The target is a DNA alkylation repair enzyme from Actinomycetota.

Target sequence: MTTDPSDARDFAVEVCRALALAGDPERAAGQQAYMKSQLPFHGVTSAQLKALLGPLLADDALRPATREAWEATVRDLWDNATHREQRYAATALLAHRSARRWHDPDLLPLLRHLIVTGAWWDHVDDIATHHVAPILLRHRKNVTPTMLSWARGGDPLGDDLWLRRTAIICQLPHKGATDVALLSAAIDANLETDARGERTAYGESFWIRKAIGWALRQQARTDPQWTLDFVADHRDRMAGLSIREALKHLA

Starting minibinder: MLTPKQKKKFKIFLDSYNLSNWSGFYSDDESDAEYWDEIFGEDGDYWDEEDFLEYMKVFGEDEDDEE

Computed backbone of the complex, before any changes:
Amino acid sequence: MTTDPSDARDFAVEVCRALALAGDPERAAGQQAYMKSQLPFHGVTSAQLKALLGPLLADDALRPATREAWEATVRDLWDNATHREQRYAATALLAHRSARRWHDPDLLPLLRHLIVTGAWWDHVDDIATHHVAPILLRHRKNVTPTMLSWARGGDPLGDDLWLRRTAIICQLPHKGATDVALLSAAIDANLETDARGERTAYGESFWIRKAIGWALRQQARTDPQWTLDFVADHRDRMAGLSIREALKHLA
Amino acid sequence: MLTPKQKKKFKIFLDSYNLSNWSGFYSDDESDAEYWDEIFGEDGDYWDEEDFLEYMKVFGEDEDDEE
Repeated sequence: MTTDPSDARDFAVEVCRALALAGDPERAAGQQAYMKSQLPFHGVTSAQLKALLGPLLADDALRPATREAWEATVRDLWDNATHREQRYAATALLAHRSARRWHDPDLLPLLRHLIVTGAWWDHVDDIATHHVAPILLRHRKNVTPTMLSWARGGDPLGDDLWLRRTAIICQLPHKGATDVALLSAAIDANLETDARGERTAYGESFWIRKAIGWALRQQARTDPQWTLDFVADHRDRMAGLSIREALKHLA
Repeated sequence: MLTPKQKKKFKIFLDSYNLSNWSGFYSDDESDAEYWDEIFGEDGDYWDEEDFLEYMKVFGEDEDDEE
């Protein structure tokens, strides 16, 4: 343990200390069981976590001052996490408004790492909608090829179900700004079968079926006819779960 | 239809899911927090009882008997 004052005041150190004090063992056990988490939980509620993290994120002395330090702190807190809430704190640091100037396409390698190693809906849905989505919206030319590659299993570091789910749901917040060509391509690559009738790599996954339904439902809030047409055109390649979810709010 | 025991499990599951939504701290706009709540939904718009039942069939085998 170093005696450097900045180390003693590091965000990661203070977060881990505060989480350990706030935990509830009975809640922790339930959270871990229902989340199927390899990591234990401390047992904090979302309200407790917000109350704990808010002051720590607001403290200029704790927050990393440079992009390099910020990325390293996020990565170290994530990779060295002993409890799941420490990873939630890492994504909160990633997201904090003081770091907004660093949310650009060069962040995608870190986001990819978090997606693939998180490998579960709580982490992936957060990263896809709160981090990838705004970067994609502001940098479509540079980021759309990456989303297509993730959707199609073409990422150079390997295919991953959670990268595919990210590509399907990353436009959920975009409403009328949704690139429907990207949306259509991402979903089509992950339907039950491809155009030749062969099973796709992850089309039978609950998480992919749910993601497809969710993305189509959200698109329907902006353009219901587009979603109706998509379902009609692809019904024989779609899971029932996906169709039911896509049409959930259409009368 | 969820049994009473399954509804209790579902409630705990939803509370854990909502824990992951604090990333709203990164939003520069307070109204974005309301928008993100709409997308994820505390009332189970993203997860309803039928979805949870299907999730339990896939991932919660042997231990999720009736009663």

Every structure and every change in binding described here is a computational prediction, unconfirmed by measurement.

Problem: The binder's loop residue S23 hydrogen-bonds to target D126. How does S23Y change affinity?

Solution: It probably leaves it about the same. The variant cannot be placed reliably on the target, so the tyrosine's contacts are unknown. The starting sequence remains the working design.

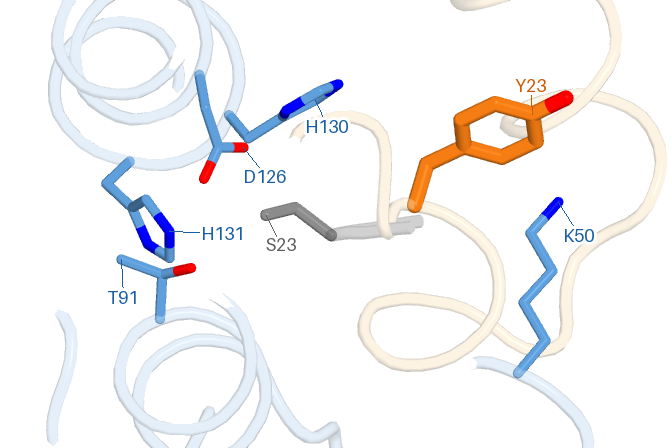
S23Y is overlaid on the earlier pose, with the old side chain gray, the new one orange, and target residues including K50, D126 and H130 blue. The close-ups each come from a single predicted structure, whose polar contacts are dashed; only those that persist from model to model count as bonds in the text.

Problem: Binder loop residue N18 only grazes target S46. Does N18P make the binder hold on better?

Solution: Yes, predicted binding rises sharply, and the swap joins the working design. The proline rests against target Y88, while the backbone of binder D15 gains hydrogen bonding to target S46. Proline restricts the backbone, so it may hold the loop in a shape that fits this surface.

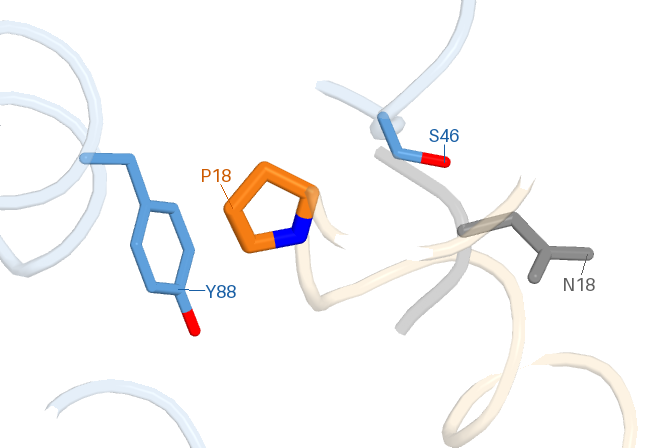
N18P is shown beside target S46 and Y88, with the old binder overlaid on the new pose.

Problem: K9, in the binder's first helix, leans on target Y34. Is K9Q a gain, a loss or a wash?

Solution: A predicted wash, so K9 stays. Glutamine touches the same ring, suggesting that this contact does not need a positive charge.

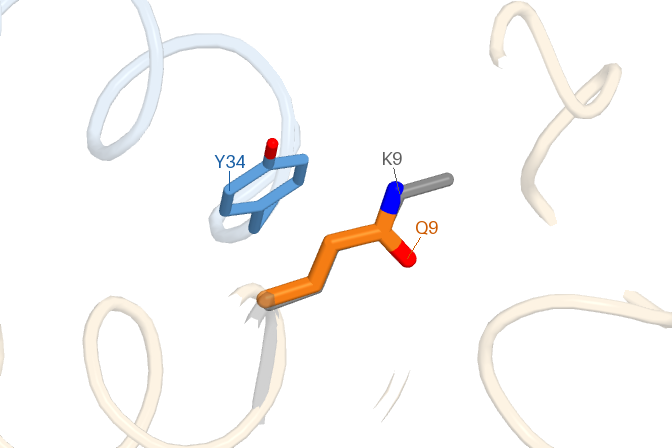
K9Q is shown next to target Y34.

Problem: F13, also in the first helix, sits against target Y34, M35 and W121. Should the F13W variant bind worse than the working design?

Solution: Yes, it is predicted to bind far worse. Tryptophan keeps those neighbors and adds a hydrogen bond to the backbone of target Y34. Elsewhere, binder D15 loses a hydrogen bond to target S46, and binder F40 leaves target D125. The larger ring may shift how this version of the binder sits.

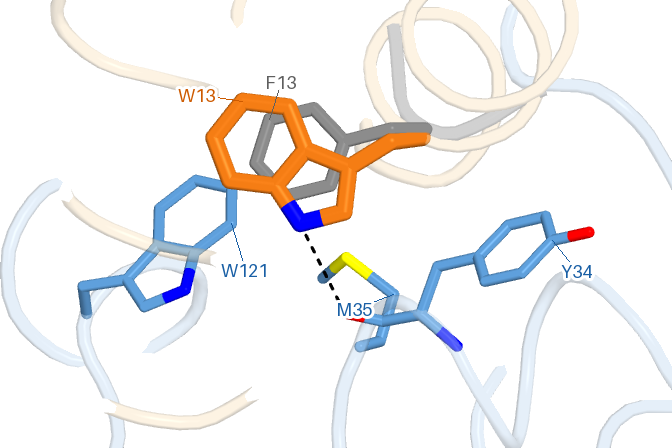
F13W is shown among target Y34, M35 and W121.

Problem: Binder loop residues G24 and E61 just brush target R97 and K36, respectively, while Y35 in the second helix touches target P173 and hydrogen-bonds to its backbone. Are G24D, Y35E and E61L tolerated together?

Solution: Yes, and predicted affinity even improves, so all three carry forward. D24 forms a salt bridge with target K50 and a backbone hydrogen bond to R97. E35 lies against target P173 and K175, and L61 against target Y34 and K36. Acids near lysines and added nonpolar contact could both help, but no swap can be credited alone.

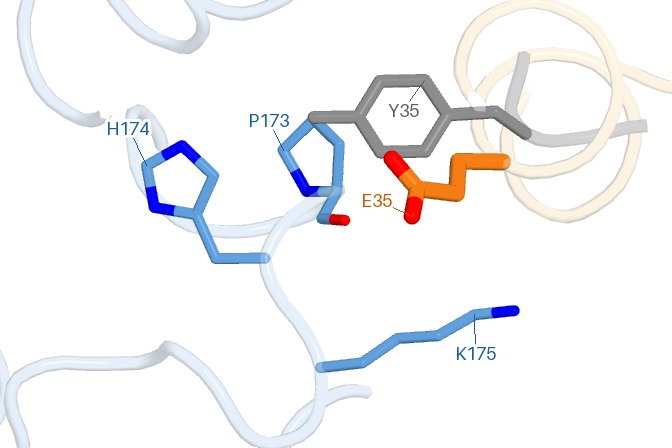
Y35E is shown with target P173, H174 and K175.

Problem: Binder loop residue D28 forms a salt bridge with target R97. E54, in the third helix, touches target F206 and lies near the like-charged E245. Do D28A and E54K damage binding?

Solution: They do: computed binding suffers badly, and no dependable pose emerges. Losing the salt bridge might outweigh any relief of repulsion, but the two effects cannot be separated.

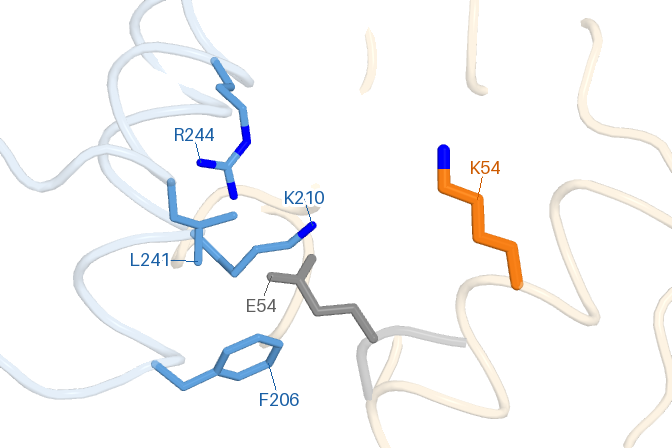
E54K is overlaid on the earlier pose near target F206, K210, L241 and R244.

Problem: Binder F13 touches target Y34, M35 and W121, while F59 in the third helix meets target K36, W120, F206 and W207. What do F13M and F59W do to affinity?

Solution: They probably lower it, and neither is kept. M13 no longer reaches target Y34, and W59 loses target F206. Each position gives up an aromatic partner, so either could be responsible.

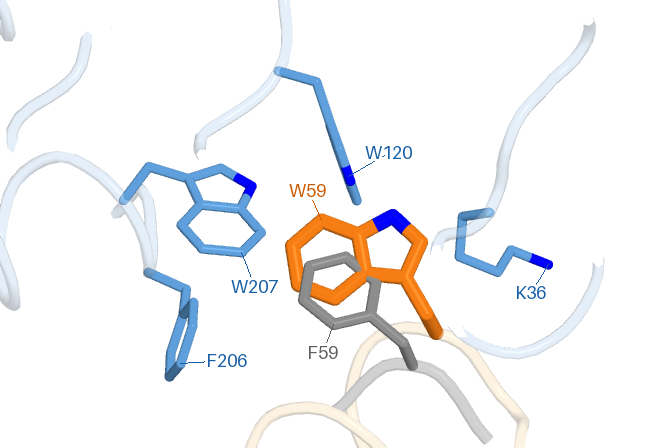
F59W is shown among target K36, W120, F206 and W207.

Problem: I12, in the binder's first helix, contacts target G30, Q31 and Y34. Binder loop residue Y17 touches target M35 and W121, and its backbone hydrogen-bonds to target S46. Do I12M and Y17P improve binding?

Solution: Yes, modelled binding goes up, and both enter the working design. M12 keeps the same neighbors, while P17 settles against target Y88, W121 and D122. A proline next to binder P18 may further organize the loop, though methionine could contribute too.

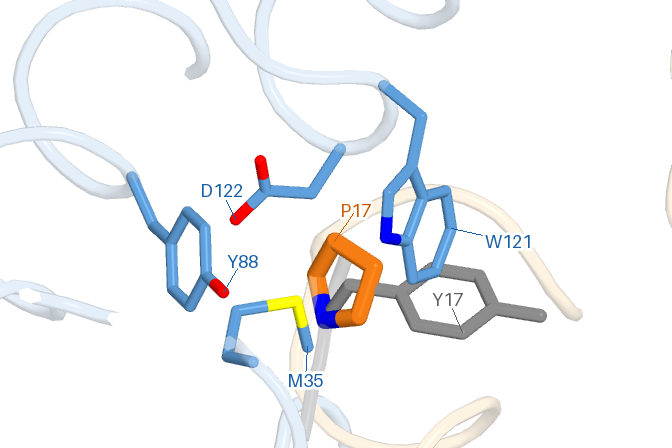
Y17P is shown with target M35, Y88, W121 and D122.

Problem: Binder loop residue Y26 rests on target A95 and H130, and V58 in the third helix on target F206. Y26D with V58F: gain, loss or wash?

Solution: A large predicted loss. D26 trades its partners for target H96, R97 and a salt bridge with R100, while F58 stays on target F206. Binder W22 loses contact with target S46 and K50, so a rearranged loop may cost more than the salt bridge repays. The bulkier F58 could also matter.

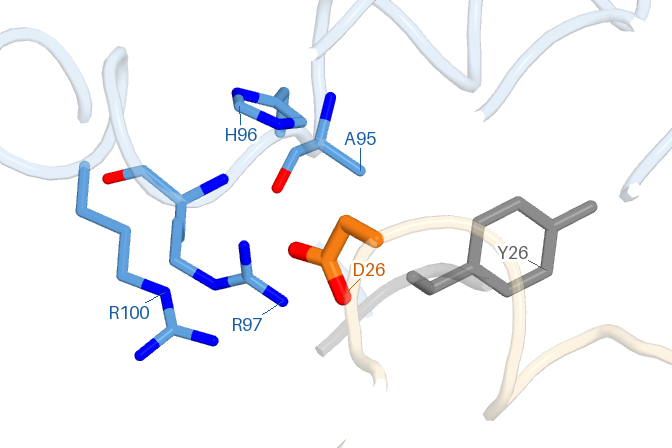
Y26D is shown near target A95, H96, R97 and R100, with the old binder overlaid on the new pose.

Problem: Y55, in the binder's third helix, nestles against target W120, F206 and W207 and hydrogen-bonds to the backbone of target Y34. Should Y55L bind worse than the working design?

Solution: Yes, far worse in the prediction. Of those partners, leucine keeps only W207. It lacks both the ring and the hydroxyl, which probably let tyrosine span this aromatic patch.

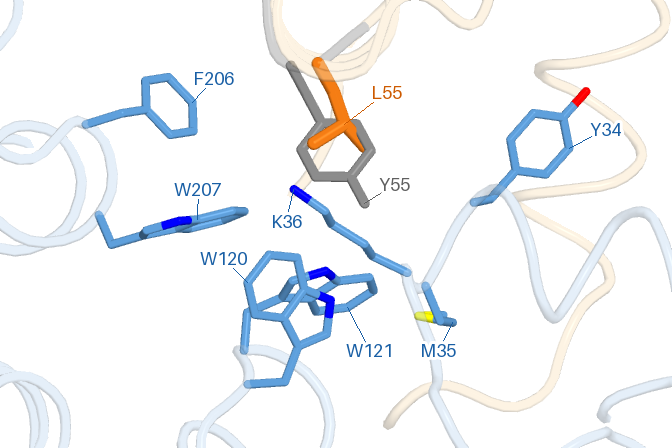
Y55L is shown with target residues including Y34, W120, F206 and W207.

Problem: S16, at the end of the binder's first helix, hydrogen-bonds to target Q31. Is S16I tolerated without loss of affinity?

Solution: No, predicted affinity falls steeply. Isoleucine reaches target M35, Y88, W121 and D122, but binder D15 loses its hydrogen bonding to target S46, and binder P17 leaves target W121. The branched side chain seems to gain its contacts by displacing its neighbors.

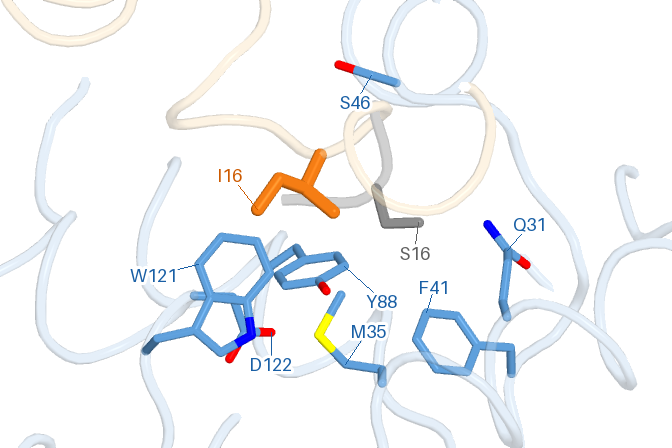
S16I is shown with target residues including Q31, M35, Y88 and W121.

Problem: Binder P18 touches target Y88, binder Y26 touches target A95 and H130, and binder E35 touches target P173 and K175. Does combining P18Y, Y26Q and E35D harm binding?

Solution: It does, and the computed damage is large. Y18 reaches into the patch around target M35, F41 and W121, while binder F13 loses target Y34 and M35. Q26 keeps its neighbors and adds hydrogen bonds, and D35 forms a salt bridge with target K175. A bulky ring replacing proline may dislodge the first helix, though that swap is not isolated.

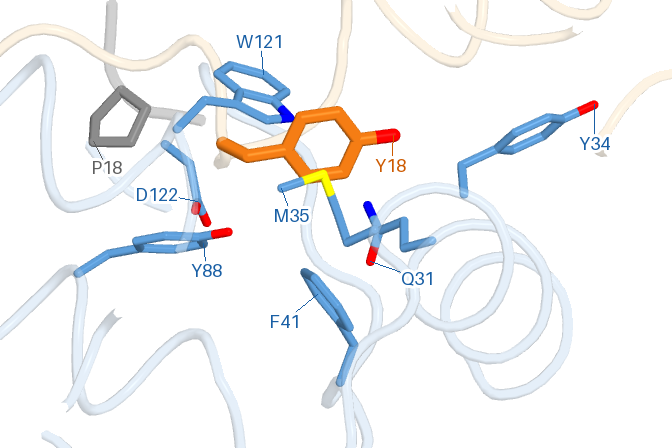
P18Y is shown near target M35, F41, Y88 and W121, with the old binder overlaid on the new pose.

Problem: Binder P18 rests on target Y88, and I39 in the second helix on target L172, P173 and W214. How do P18D and I39V change affinity?

Solution: They probably lower it a great deal. D18 leaves target Y88 and only skims S46, while the shorter V39 falls short of target W214. A looser loop and thinner nonpolar contact are both plausible causes.

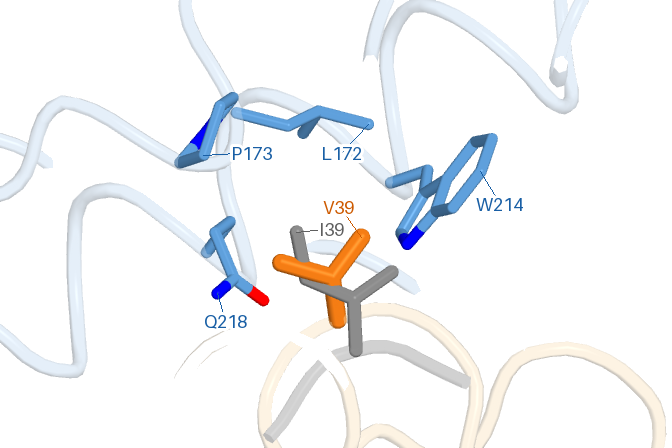
I39V is shown with target L172, P173, W214 and Q218.

Problem: F40, in the binder's second helix, contacts target T129, H130 and W214, and M56 in the third contacts target Y34. Do F40L and M56F make binding stronger?

Solution: No, it is expected to be much weaker. F56 still touches target Y34, and L40 keeps target W214 but exchanges T129 and H130 for D125 and D126. Those acids may suit leucine poorly, although either swap could be at fault.

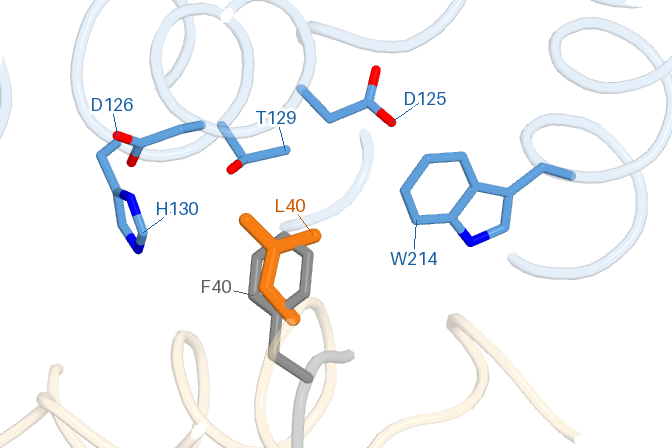
F40L is shown among target D125, D126, T129, H130 and W214.

Problem: Binder F13 lies against target Y34, M35 and W121, and binder E54 against target F206 and L241. Are F13K and E54Y a gain, a loss or a wash?

Solution: A heavy predicted loss. K13 gives up target M35, and Y54 gives up target L241. A charge is likely unwelcome in the nonpolar patch that phenylalanine filled, but the tyrosine could also account for the drop.

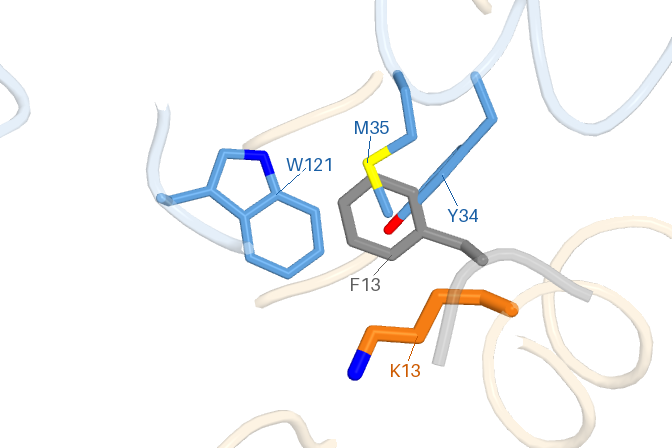
F13K is shown beside target Y34, M35 and W121.

Problem: Binder E54 touches target F206 and L241. Should E54F, on its own, bind worse than the working design?

Solution: Yes, modelled binding is far worse. The ring keeps target F206 but not L241, and the distant binder residues M12, F13 and P17 lose contacts too. A bulky aromatic here may change how the whole binder is seated.

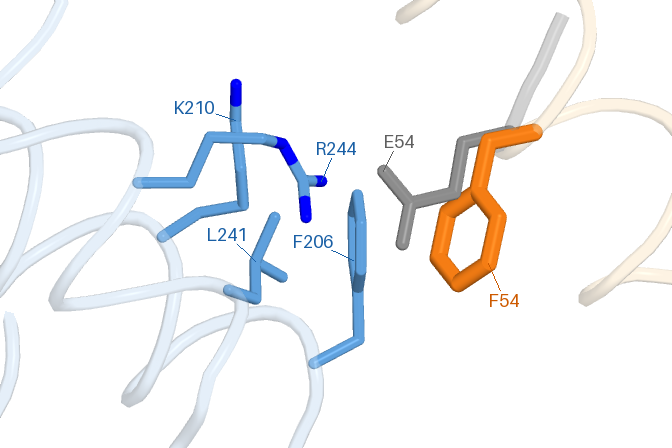
E54F is shown near target F206, K210, L241 and R244.

Problem: Binder F13 still contacts target Y34, M35 and W121, now with M12 and P17 nearby in its own chain. Is F13W tolerated in this working design?

Solution: Yes, predicted affinity is about unchanged, so F13 stays. Tryptophan again keeps those partners and hydrogen-bonds to the backbone of target Y34, this time with no losses elsewhere. Its earlier penalty apparently depends on the surrounding sequence.

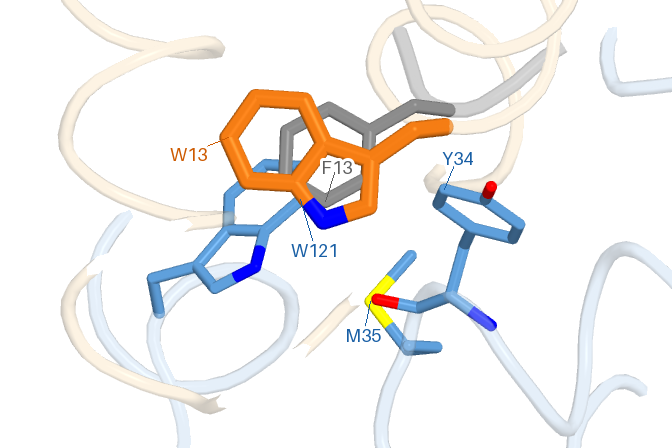
F13W is shown against target Y34, M35 and W121.

Problem: Binder M12 touches target G30, Q31 and Y34, and binder P17 touches target Y88, W121 and D122. W36, in the second helix, lies on target T129, H130 and P173 and hydrogen-bonds to the T129 backbone. Do M12Y, P17D and W36N damage binding?

Solution: They do, severely, in the prediction. Y12 exchanges target Q31 for R27, D17 keeps only target W121, and N36 is left with a hydrogen bond to target H130. Replacing two snug rings with small polar groups probably costs contact surface, though each swap's share is unknown.

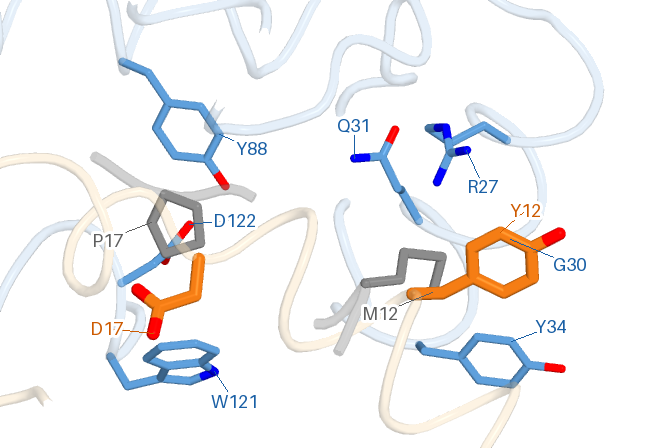
M12Y and P17D are shown with target residues including R27, Y34, Y88 and W121.

The best design overall carries I12M, Y17P, N18P, G24D, Y35E and E61L. It has a confidently modelled interface and is predicted to bind far better than the start.

Final sequence: MLTPKQKKKFKMFLDSPPLSNWSDFYSDDESDAEEWDEIFGEDGDYWDEEDFLEYMKVFGLDEDDEE

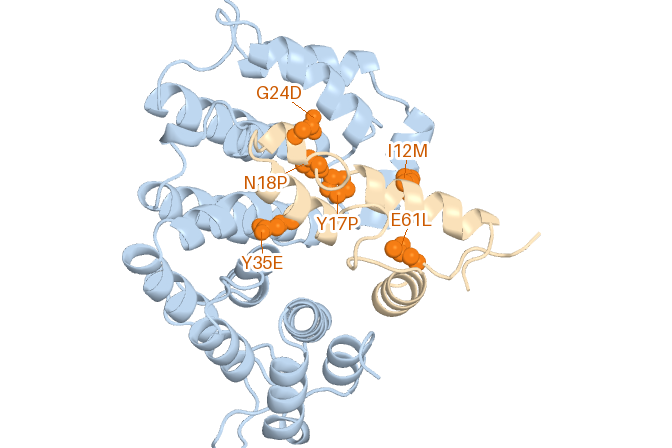
The final complex is shown with the target pale blue, the binder pale orange, and side chains that differ from the start as orange spheres.

So what does this target want? The predictions favor a compact, restrained turn after the binder's first helix. Proline at 18, against target Y88, has the clearest support, with a small S16 before it and P17 accepted alongside M12. Acids at binder positions 24 and 35, near target lysines, and leucine at 61 are favored as a group.

They also favor well-fitted rings and nonpolar side chains. Binder Y55 spans target W120, F206 and W207, and position 13 suits phenylalanine, with tryptophan tolerated only in the later setting. Evidence from combined swaps supports keeping binder Y26, W36, I39 and F40 along the surface around target H130, P173 and W214, as well as F59 beside Y55 and the salt bridge from D28 to target R97.

The predictions argue against bulk at binder position 16, aromatics in place of E54, leucine at 55, and combinations that remove either proline. A new local contact tends to be a poor bargain when it pulls the rest of the binder off its existing partners.